# Reading a nanobody interface through its substitutions

The target is a bacterial type I restriction enzyme R protein N-terminal domain-containing protein: MMYTDLYYKISDFKIKEKHGKFYIFDDIRKKYVVLTEEEWVRQNFVKYLIMEKGYAEGLIGIEKSTNYNLQKKRMDIVAYNNFAEPVLIVECKSFSKPLTKEVLNQVASYNYSLKAPFLSITNGLSKFVLKVDYSKNRIELIDDIPEYKNFEQL

The binder starts as this nanobody: QVQLQESGGGLVQAGGSLRLSCAASGNTFSINAVGWYRQAPGKERELVASILKIGLKYYADSVKGRFTISRDNAKNTVYLQMNSLKPEDTAVYYCAAAVARDGSPISLRESYYKYWGQGTQVTVSS

Here is the predicted structure of the unmutated complex.
């Protein structure tokens, strides 16, 4: 049974068991949610954004709806600037699944309605981060998630 | 497919210790939890301990503080260290594996454990 630790340990979260199922406390949504592999990745990545990249809890949304091609789509993680504009969109996958080109295309398609300048996909073990230039219709792979302070001074 | 092989059972005096091993082979990437169940004659099979892929551990109240579940990922093996054994711990012990299902809750329910070993007898004499 192979497992590599993500960003954080079990002890860094509030987790409870009830009738054979596990639940993890979501500090953004202020409630316990059912623990799945994808939810474990999501909670780790949210904590990483807050603790390591300086994003504020109040400027992060989880499972927010957006429209794409007249269909309603749900984004995993969205971070906003102080003007309520989306600056980062993250798609989380289970740590048991490899990141693929199809996942990257999915995130890019969702973003056309939101116009966020940064996109990321992660399975908790690896990530890809894209910077989007909408004026030139270009995308660039960058090394890491931008620190939040980069959005405050512009 | 996943195959599970238990070992380490036997006869031991009360107060003694045993270490059970569960070696997994086949598609072990798909395993998201390994549990130890036990069944004494005339009783229902009960979950004793489980370790999840992410490292969460569960123990039945009857064994807390006496049993420890652990794993060696290099060997694809899960261990149950049983200390301070009592006659009521006498049972056939089964290793069971739950497989990952996309979007499914991480669960301790027996119906989620699809692969089972043959069982190993543990007998604790007074």
């Amino acid at each position: 049974m192979m497992y590599t630790d993500l960003y954080y340990k079990i002890s860094d979260f509030k987790i409870k068991e009830k009738h054979g199922k596990f639940y993890i406390f979501d500090d953004i949504r202020k409630k316990y949610v059912v623990l799945t592999e994808e939810e474990w990745v999501r909670q780790n990545f949210v904590k990483y954004l807050i603790m390591e990249k300086g994003y504020a809890e109040g400027l992060i949304g989880i499972e927010k709806s957006t429209n794409y091609n007249l269909q309603k789509k749900r984004m995993d993680i969205v971070a906003y600037n102080n003007f309520a504009e989306p600056v980062l969109i993250v798609e989380c996958k289970s740590f048991s699944k490899p990141l693929t080109k199809e996942v990257l295309n999915q995130v890019a398609s969702y973003n056309y309605s939101l116009k966020a300048p940064f996109l990321s996909i992660t399975n908790g073990l690896s990530k890809f981060v894209l910077k989007v230039d909408y004026s030139k219709n270009r995308i660039e792979l960058i090394d890491d998630i931008p620190e939040y302070k980069n959005f405050e001074q512009l | 497919q996943v195959q599970l092989q238990e070992s380490g059972g036997g006869l031991v005096q009360a107060g003694g210790s045993l270490r059970l091993s569960c070696a997994a082979s086949g598609n072990t990437f798909s395993i998201n939890a390994v549990g130890w169940y036990r069944q004494a004659p005339g009783k229902e099979r009960e979950l004793v301990a489980s370790i999840l892929k992410i490292g969460l551990k569960y123990y039945a109240d009857s064994v807390k503080g006496r049993f420890t579940i652990s794993r060696d990922n290099a060997k694809n093996t899960v261990y149950l260290q049983m200390n301070s054994l009592k006659p009521e711990d006498t049972a056939v012990y089964y290793c069971a594996a739950a497989v990952a299902r996309d979007g499914s809750p991480i669960s301790l329910r027996e119906s989620y454990y699809k692969y089972w070993g043959q069982g190993t007898q543990v007998t604790v004499s007074s």

The target site combines a hydrophobic patch (I10, F22, L35, W40, F95) with the N-terminus and the charged E37 and K97. The binder meets it mainly through CDR2 and CDR3. Numbering is sequential along each chain, and every substitution is in the binder.

All structures here are computed, as are the effects on binding judged from them; nothing is measured. Each round is compared with the reference, the best design so far.

## CDR2 and the hydrophobic patch

Binder L56 rests against target I10, I15 and F22. What's the verdict on L56F? Strongly unfavourable, with much weaker predicted binding. The complex cannot be modelled reliably, perhaps because a rigid ring fits poorly where leucine sits.

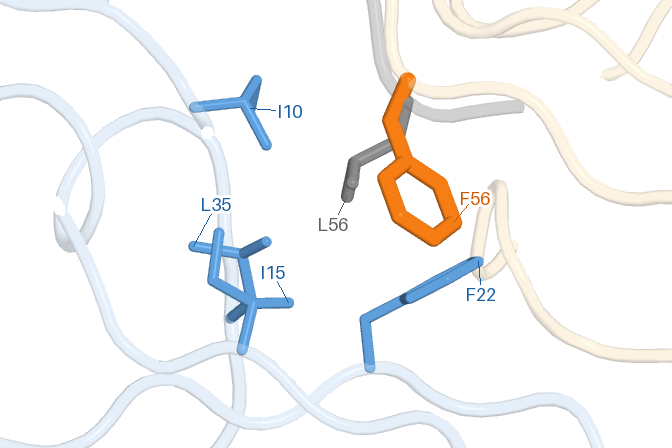
L56F, overlaid on the reference pose, near target I10, I15, F22 and L35, with the old side chain gray, the new one orange and target residues blue. These views use one predicted model apiece and draw its polar contacts as dashes; a bond that most other predictions lack is treated as absent in the text.

Binder L108, in CDR3, lies against target E17, G20 and F22, and makes a backbone hydrogen bond with G20. In which direction does binding move when L108V accompanies L56P? Sharply downward in the prediction, with no dependable binding mode. Proline restricts the backbone and valine shortens the reach, so either could be responsible.

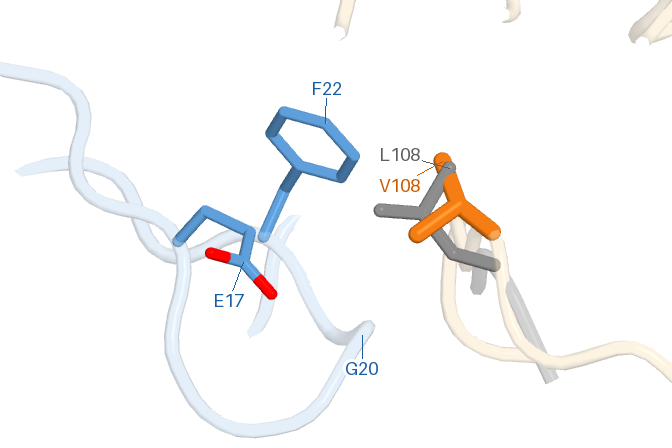
L108V beside target E17, G20 and F22.

Binder A100 only grazes target E37. Would A100K, together with L56W at the I10, I15 and F22 contact, make binding worse or better? Much worse, the prediction says, and the binder's placement becomes uncertain. Lysine might complement glutamate, but both new side chains may need more room than there is.

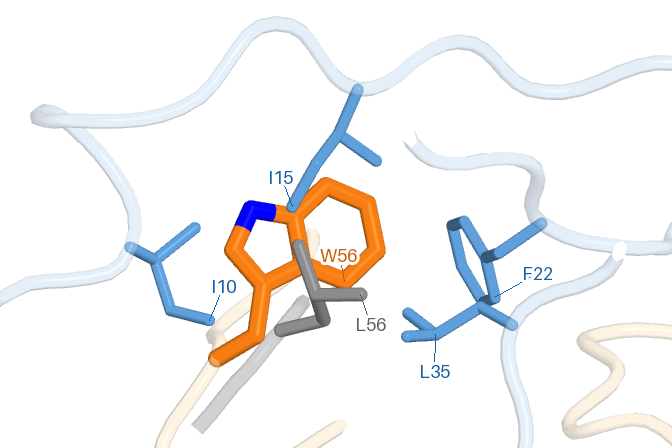
L56W among target I10, I15, F22 and L35.

Binder T28 brushes target M1, while binder L52 leans on target F22. What's the verdict on T28S with L52P? Very unfavourable for predicted binding, and no trustworthy complex emerges. Proline could distort the start of CDR2, though its effect is not isolated.

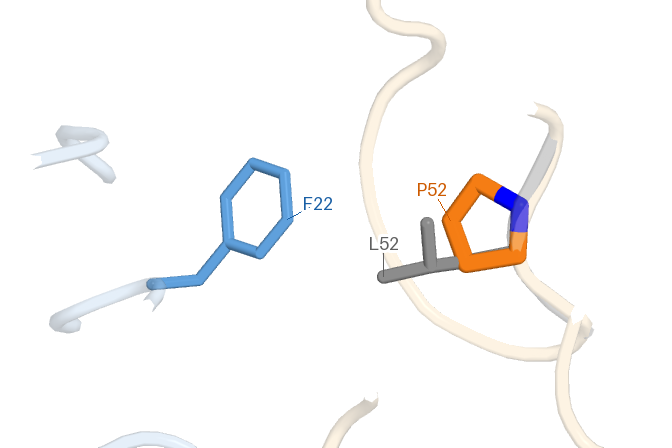
L52P near target F22, overlaid on the reference pose.

Binder I54 nestles among target Y3, I10, W40 and F95. Which way does I54V move binding? Steeply downward in the model, which no longer settles on a clear arrangement. Valine is just one carbon smaller, suggesting that this pocket needs a close fit.

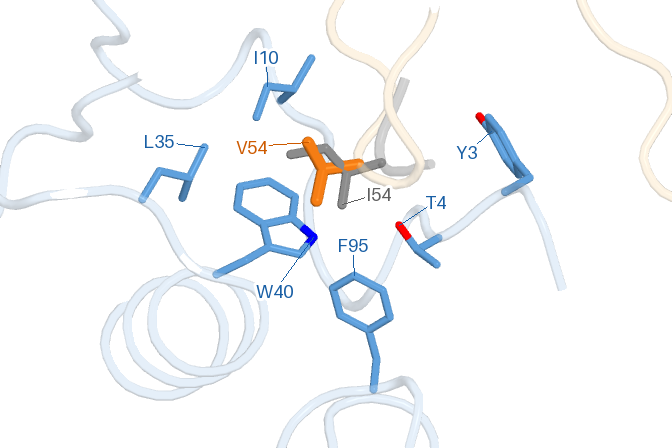
I54V amid target Y3, I10, L35, W40 and F95.

Binder F29 is at the edge of target S96, and L108 covers target E17, G20 and F22. Would F29W with L108R be worse or better? Far worse, as computed, with the docking left in doubt. Arginine could pair with E17 but may cover F22 poorly, and the larger tryptophan may also contribute.

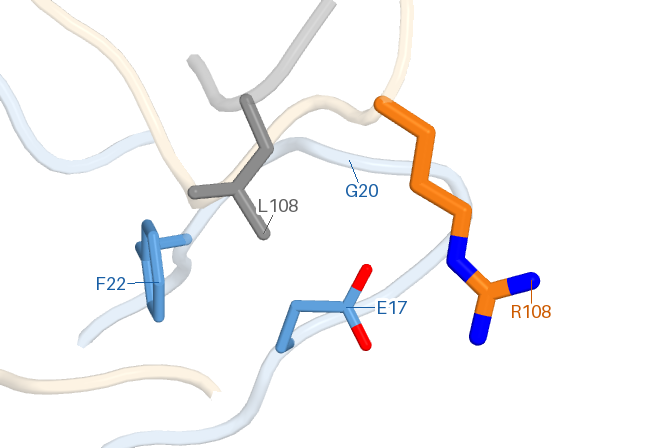
L108R near target E17, G20 and F22, overlaid on the reference pose.

Binder I54 and L56 share target I10 and together span the patch from W40 to F22. What's the verdict on combining I54V and L56F? Heavily unfavourable for predicted binding, again without a credible complex. Shrinking one side chain apparently does not make room for enlarging the other. The starting design remains the reference.

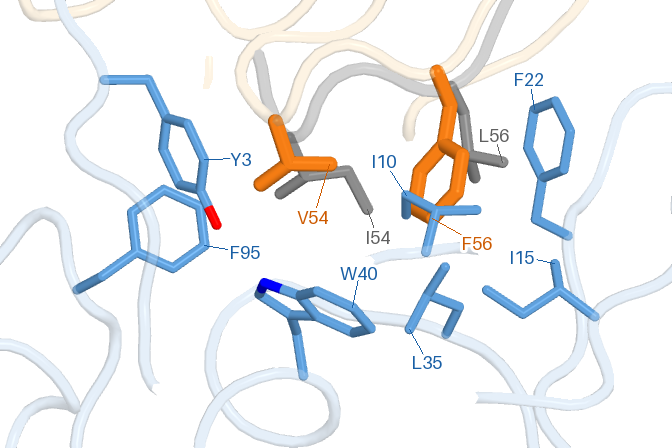
I54V and L56F near target I10, I15, F22, W40 and F95, overlaid on the reference pose.

## Around target F22, V34 and W40

Binder F29 skims target S96, and L52 contacts target F22. In which direction do F29Y and L52Y take binding? Upward: predicted binding improves, and the pair enters the reference.

Y52 keeps the F22 contact, while Y29 has no consistent partner. Binder Y58 now also reaches F22, and binder K53 gains packing and a backbone hydrogen bond with target T4. An aromatic ring at 52 may seat CDR2 better, but the two substitutions share the credit.

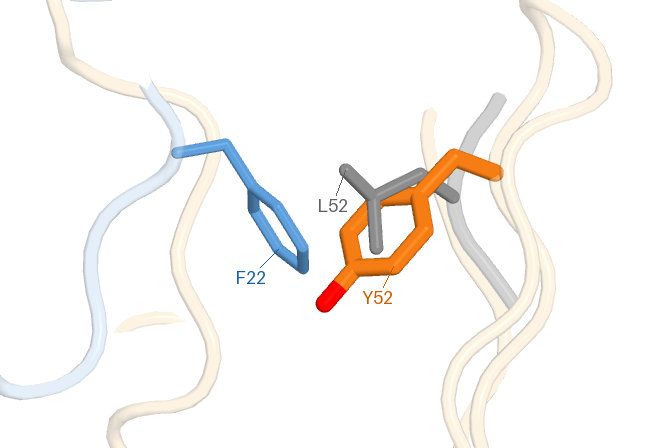
L52Y beside target F22.

Binder P105 sits against target K21 and V34, whereas Y29 has no lasting target contact. Would Y29S with P105S be worse or better? Much worse in the prediction. Neither serine engages the target steadily, binder K53 loses target T4, and binder R71 loses target Y3. A polar residue may suit V34 poorly, or the ring at 29 may support the neighbouring loops.

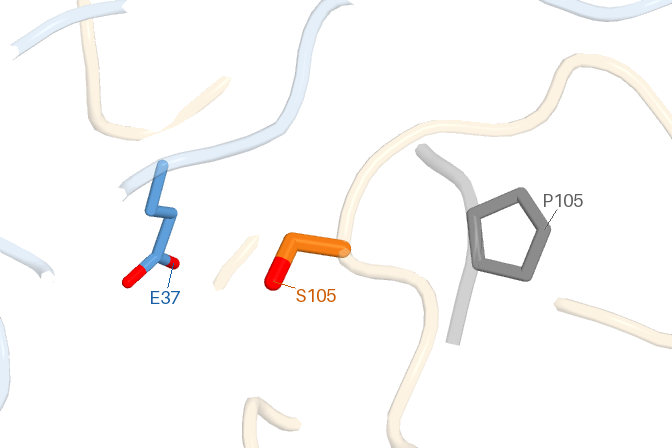
P105S with target E37, the earlier binder overlaid on the new pose.

Binder I54 now contacts target I10, W40 and F95, and binder S104 just reaches target T36. What's the verdict on I54P with S104N? Strongly unfavourable for computed binding, with no reliable placement. Given the I54V result, disturbing the fit at 54 is the likelier cause.

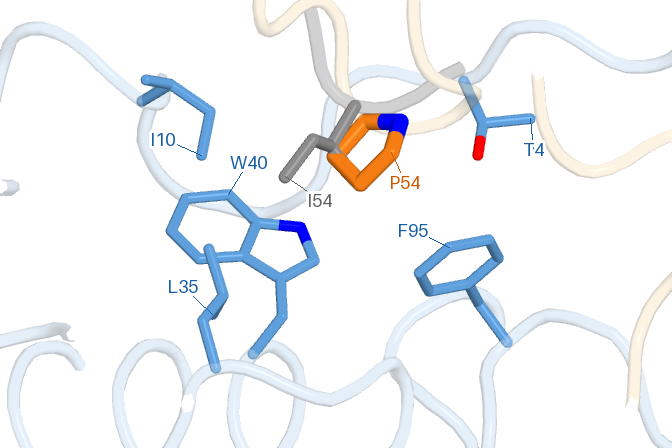
I54P among target I10, L35, W40 and F95.

Binder A100 lightly touches target E37 and S96. Which way does binding go with A100P plus I54W, in the I10, W40 and F95 pocket? Far downward in the model, and the complex is ill defined. Tryptophan may overfill a pocket that suits isoleucine, while proline could bend CDR3.

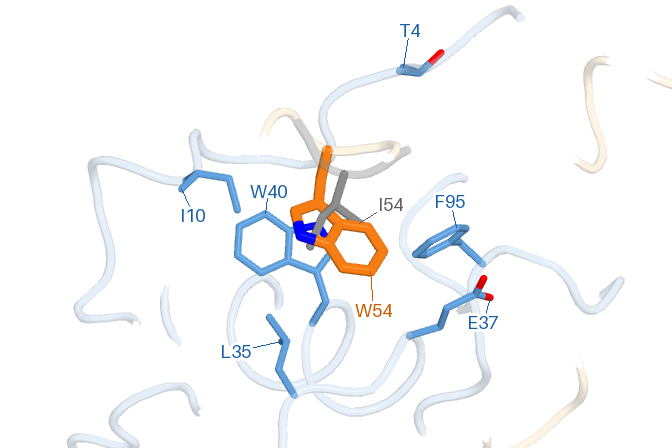
I54W among target I10, L35, E37, W40 and F95.

## CDR3 beside target L35, T36 and E37

Binder I106 lies along target F22, L35 and T36, with backbone hydrogen bonds to F22 and L35. Would I106F, with A100S at the fringe of target E37 and S96, be worse or better? Better, by prediction, and both substitutions join the reference.

S100 hydrogen-bonds to E37 and S96. F106 keeps L35 and T36, gives up F22, and extends to target E37 and F95. Elsewhere, binder Y29 gains target M1, and binder K53 stops packing against target T4. The small hydroxyl and the broader ring both plausibly help, though neither is tested alone.

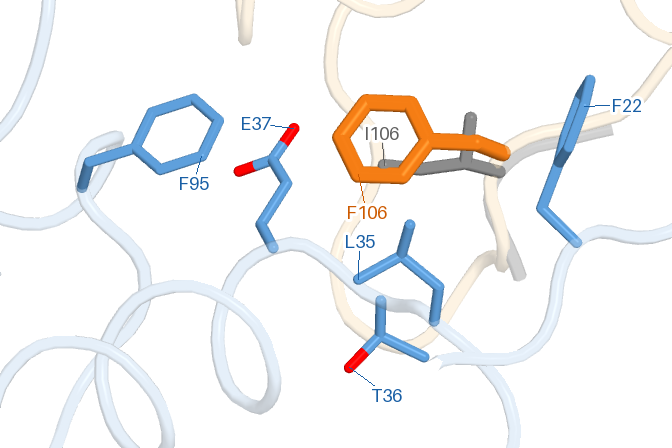
I106F among target F22, L35, T36, E37 and F95.

Binder S100 bonds to target E37 and S96, and F106 spans target L35, T36, E37 and F95. What's the verdict on S100Y with F106N? Very unfavourable for predicted binding, leaving no convincing complex. Tyrosine may crowd position 100, while asparagine gives up a broad nonpolar surface.

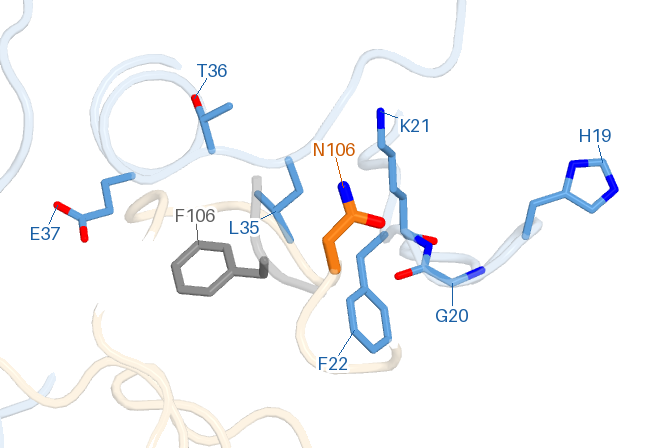
F106N near target F22, L35, T36 and E37, overlaid on the reference pose.

## The CDR2 turn and the target's N-terminus

Binder K53 lies against target M2, Y3 and F95, and binder G55 is just within reach of target I10. In which direction do K53L and G55F shift binding? Sharply downward, as modelled. L53 retains only F95. F55 takes up target I10 and W40, but binder I54 loses both, and binder Y29 loses target M1. The new ring seems to displace a well-fitted neighbour.

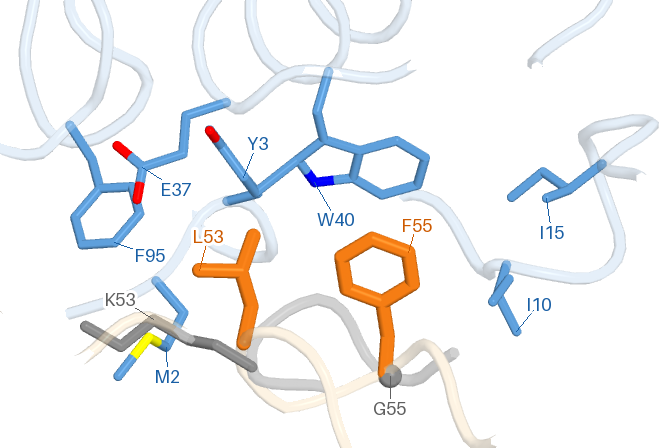
K53L and G55F among target M2, Y3, I10, W40 and F95.

Binder Y52 contacts target F22, and G55 grazes target I10. Would Y52L with G55R be worse or better? Worse in the prediction, even though R55 packs against and hydrogen-bonds to target Y3 and forms a salt bridge with target D5. L52 still touches F22, but binder P105 loses target K21. Losing the aromatic ring or glycine's flexibility may outweigh the new bonds.

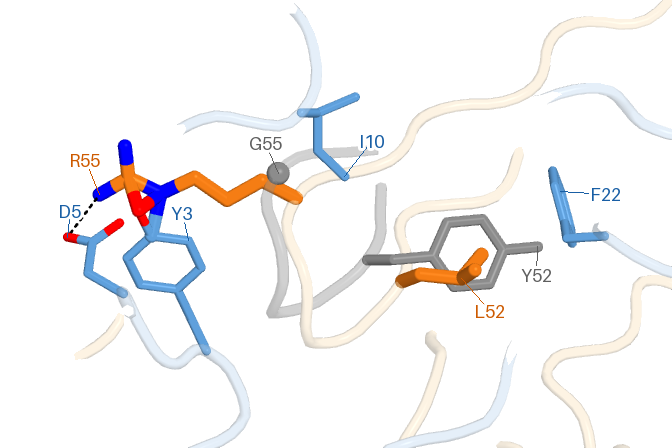
G55R and Y52L with target Y3, D5, I10 and F22.

## The middle of CDR3

Binder S100 hydrogen-bonds to target E37 and S96, and P105 rests on target K21 and V34 in the reference. What's the verdict on S100G with P105A? Neutral. Predicted binding is about the same, so the reference stays.

G100 only brushes E37, and A105 only skims target V34, L35 and T36. Binder N73 gains target M2, while binder Y29 loses target M1. The serine's hydrogen bonds and the proline's ring therefore seem dispensable, at least when replaced together.

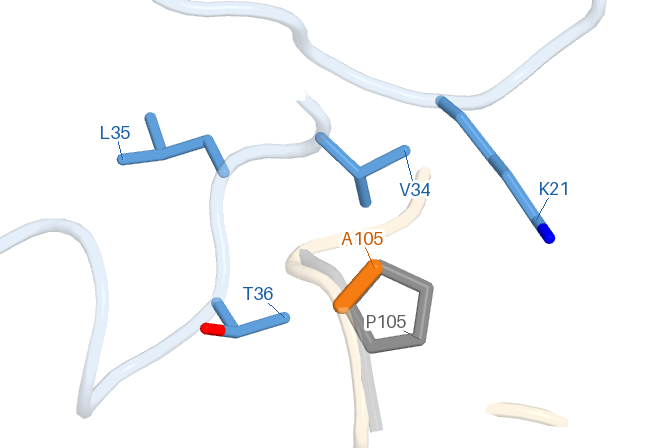
P105A near target K21, V34, L35 and T36.

Binder S104 makes only glancing contact with target T36. Which way does S104E move binding? Upward: predicted binding improves, and the substitution is kept. E104 itself still just brushes T36, so its own contacts do not explain the gain. Binder F106 recovers the backbone hydrogen bond with target F22 and binder N73 reaches target M2, suggesting a subtle reseating.

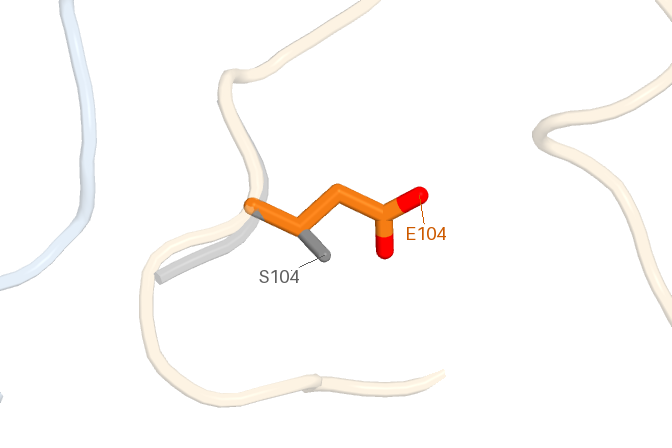
S104E, with no target residue close enough to be drawn.

## What the target wants

The best design carries F29Y, L52Y, A100S, S104E and I106F. Its interface is confidently modelled, and its predicted binding is far better than the start's: QVQLQESGGGLVQAGGSLRLSCAASGNTYSINAVGWYRQAPGKERELVASIYKIGLKYYADSVKGRFTISRDNAKNTVYLQMNSLKPEDTAVYYCAAAVSRDGEPFSLRESYYKYWGQGTQVTVSS

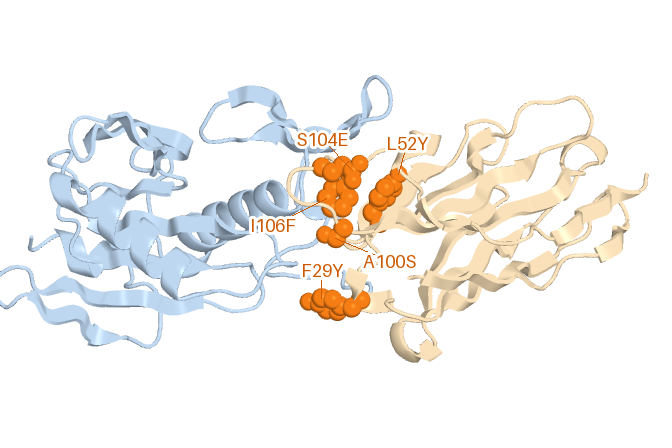
The final complex, with the target pale blue, the binder pale orange and side chains that differ from the start as orange spheres.

The predictions favour closely fitted hydrophobic side chains in CDR2: isoleucine at 54 against target I10, L35, W40 and F95, leucine at 56 against I10 and F22, and tyrosine at 52 beside F22. They also favour keeping binder K53 by the target's N-terminus and glycine at 55.

In CDR3, they favour phenylalanine at 106 and leucine at 108, whose backbones hydrogen-bond to target F22, L35 and G20. Position 100 appears to need a small residue, 105 a compact nonpolar one, and 104 does well as glutamate. Binder D102 keeps its salt bridge with target K97, though no round tests it.

The changes to avoid, by these predictions, are resizing 54 or 56, putting proline into CDR2, adding bulk at 55 or 100, and placing polar side chains at 106 or 108. Much of that evidence comes from paired substitutions; it is firmest for I54V and L56F, each tested alone.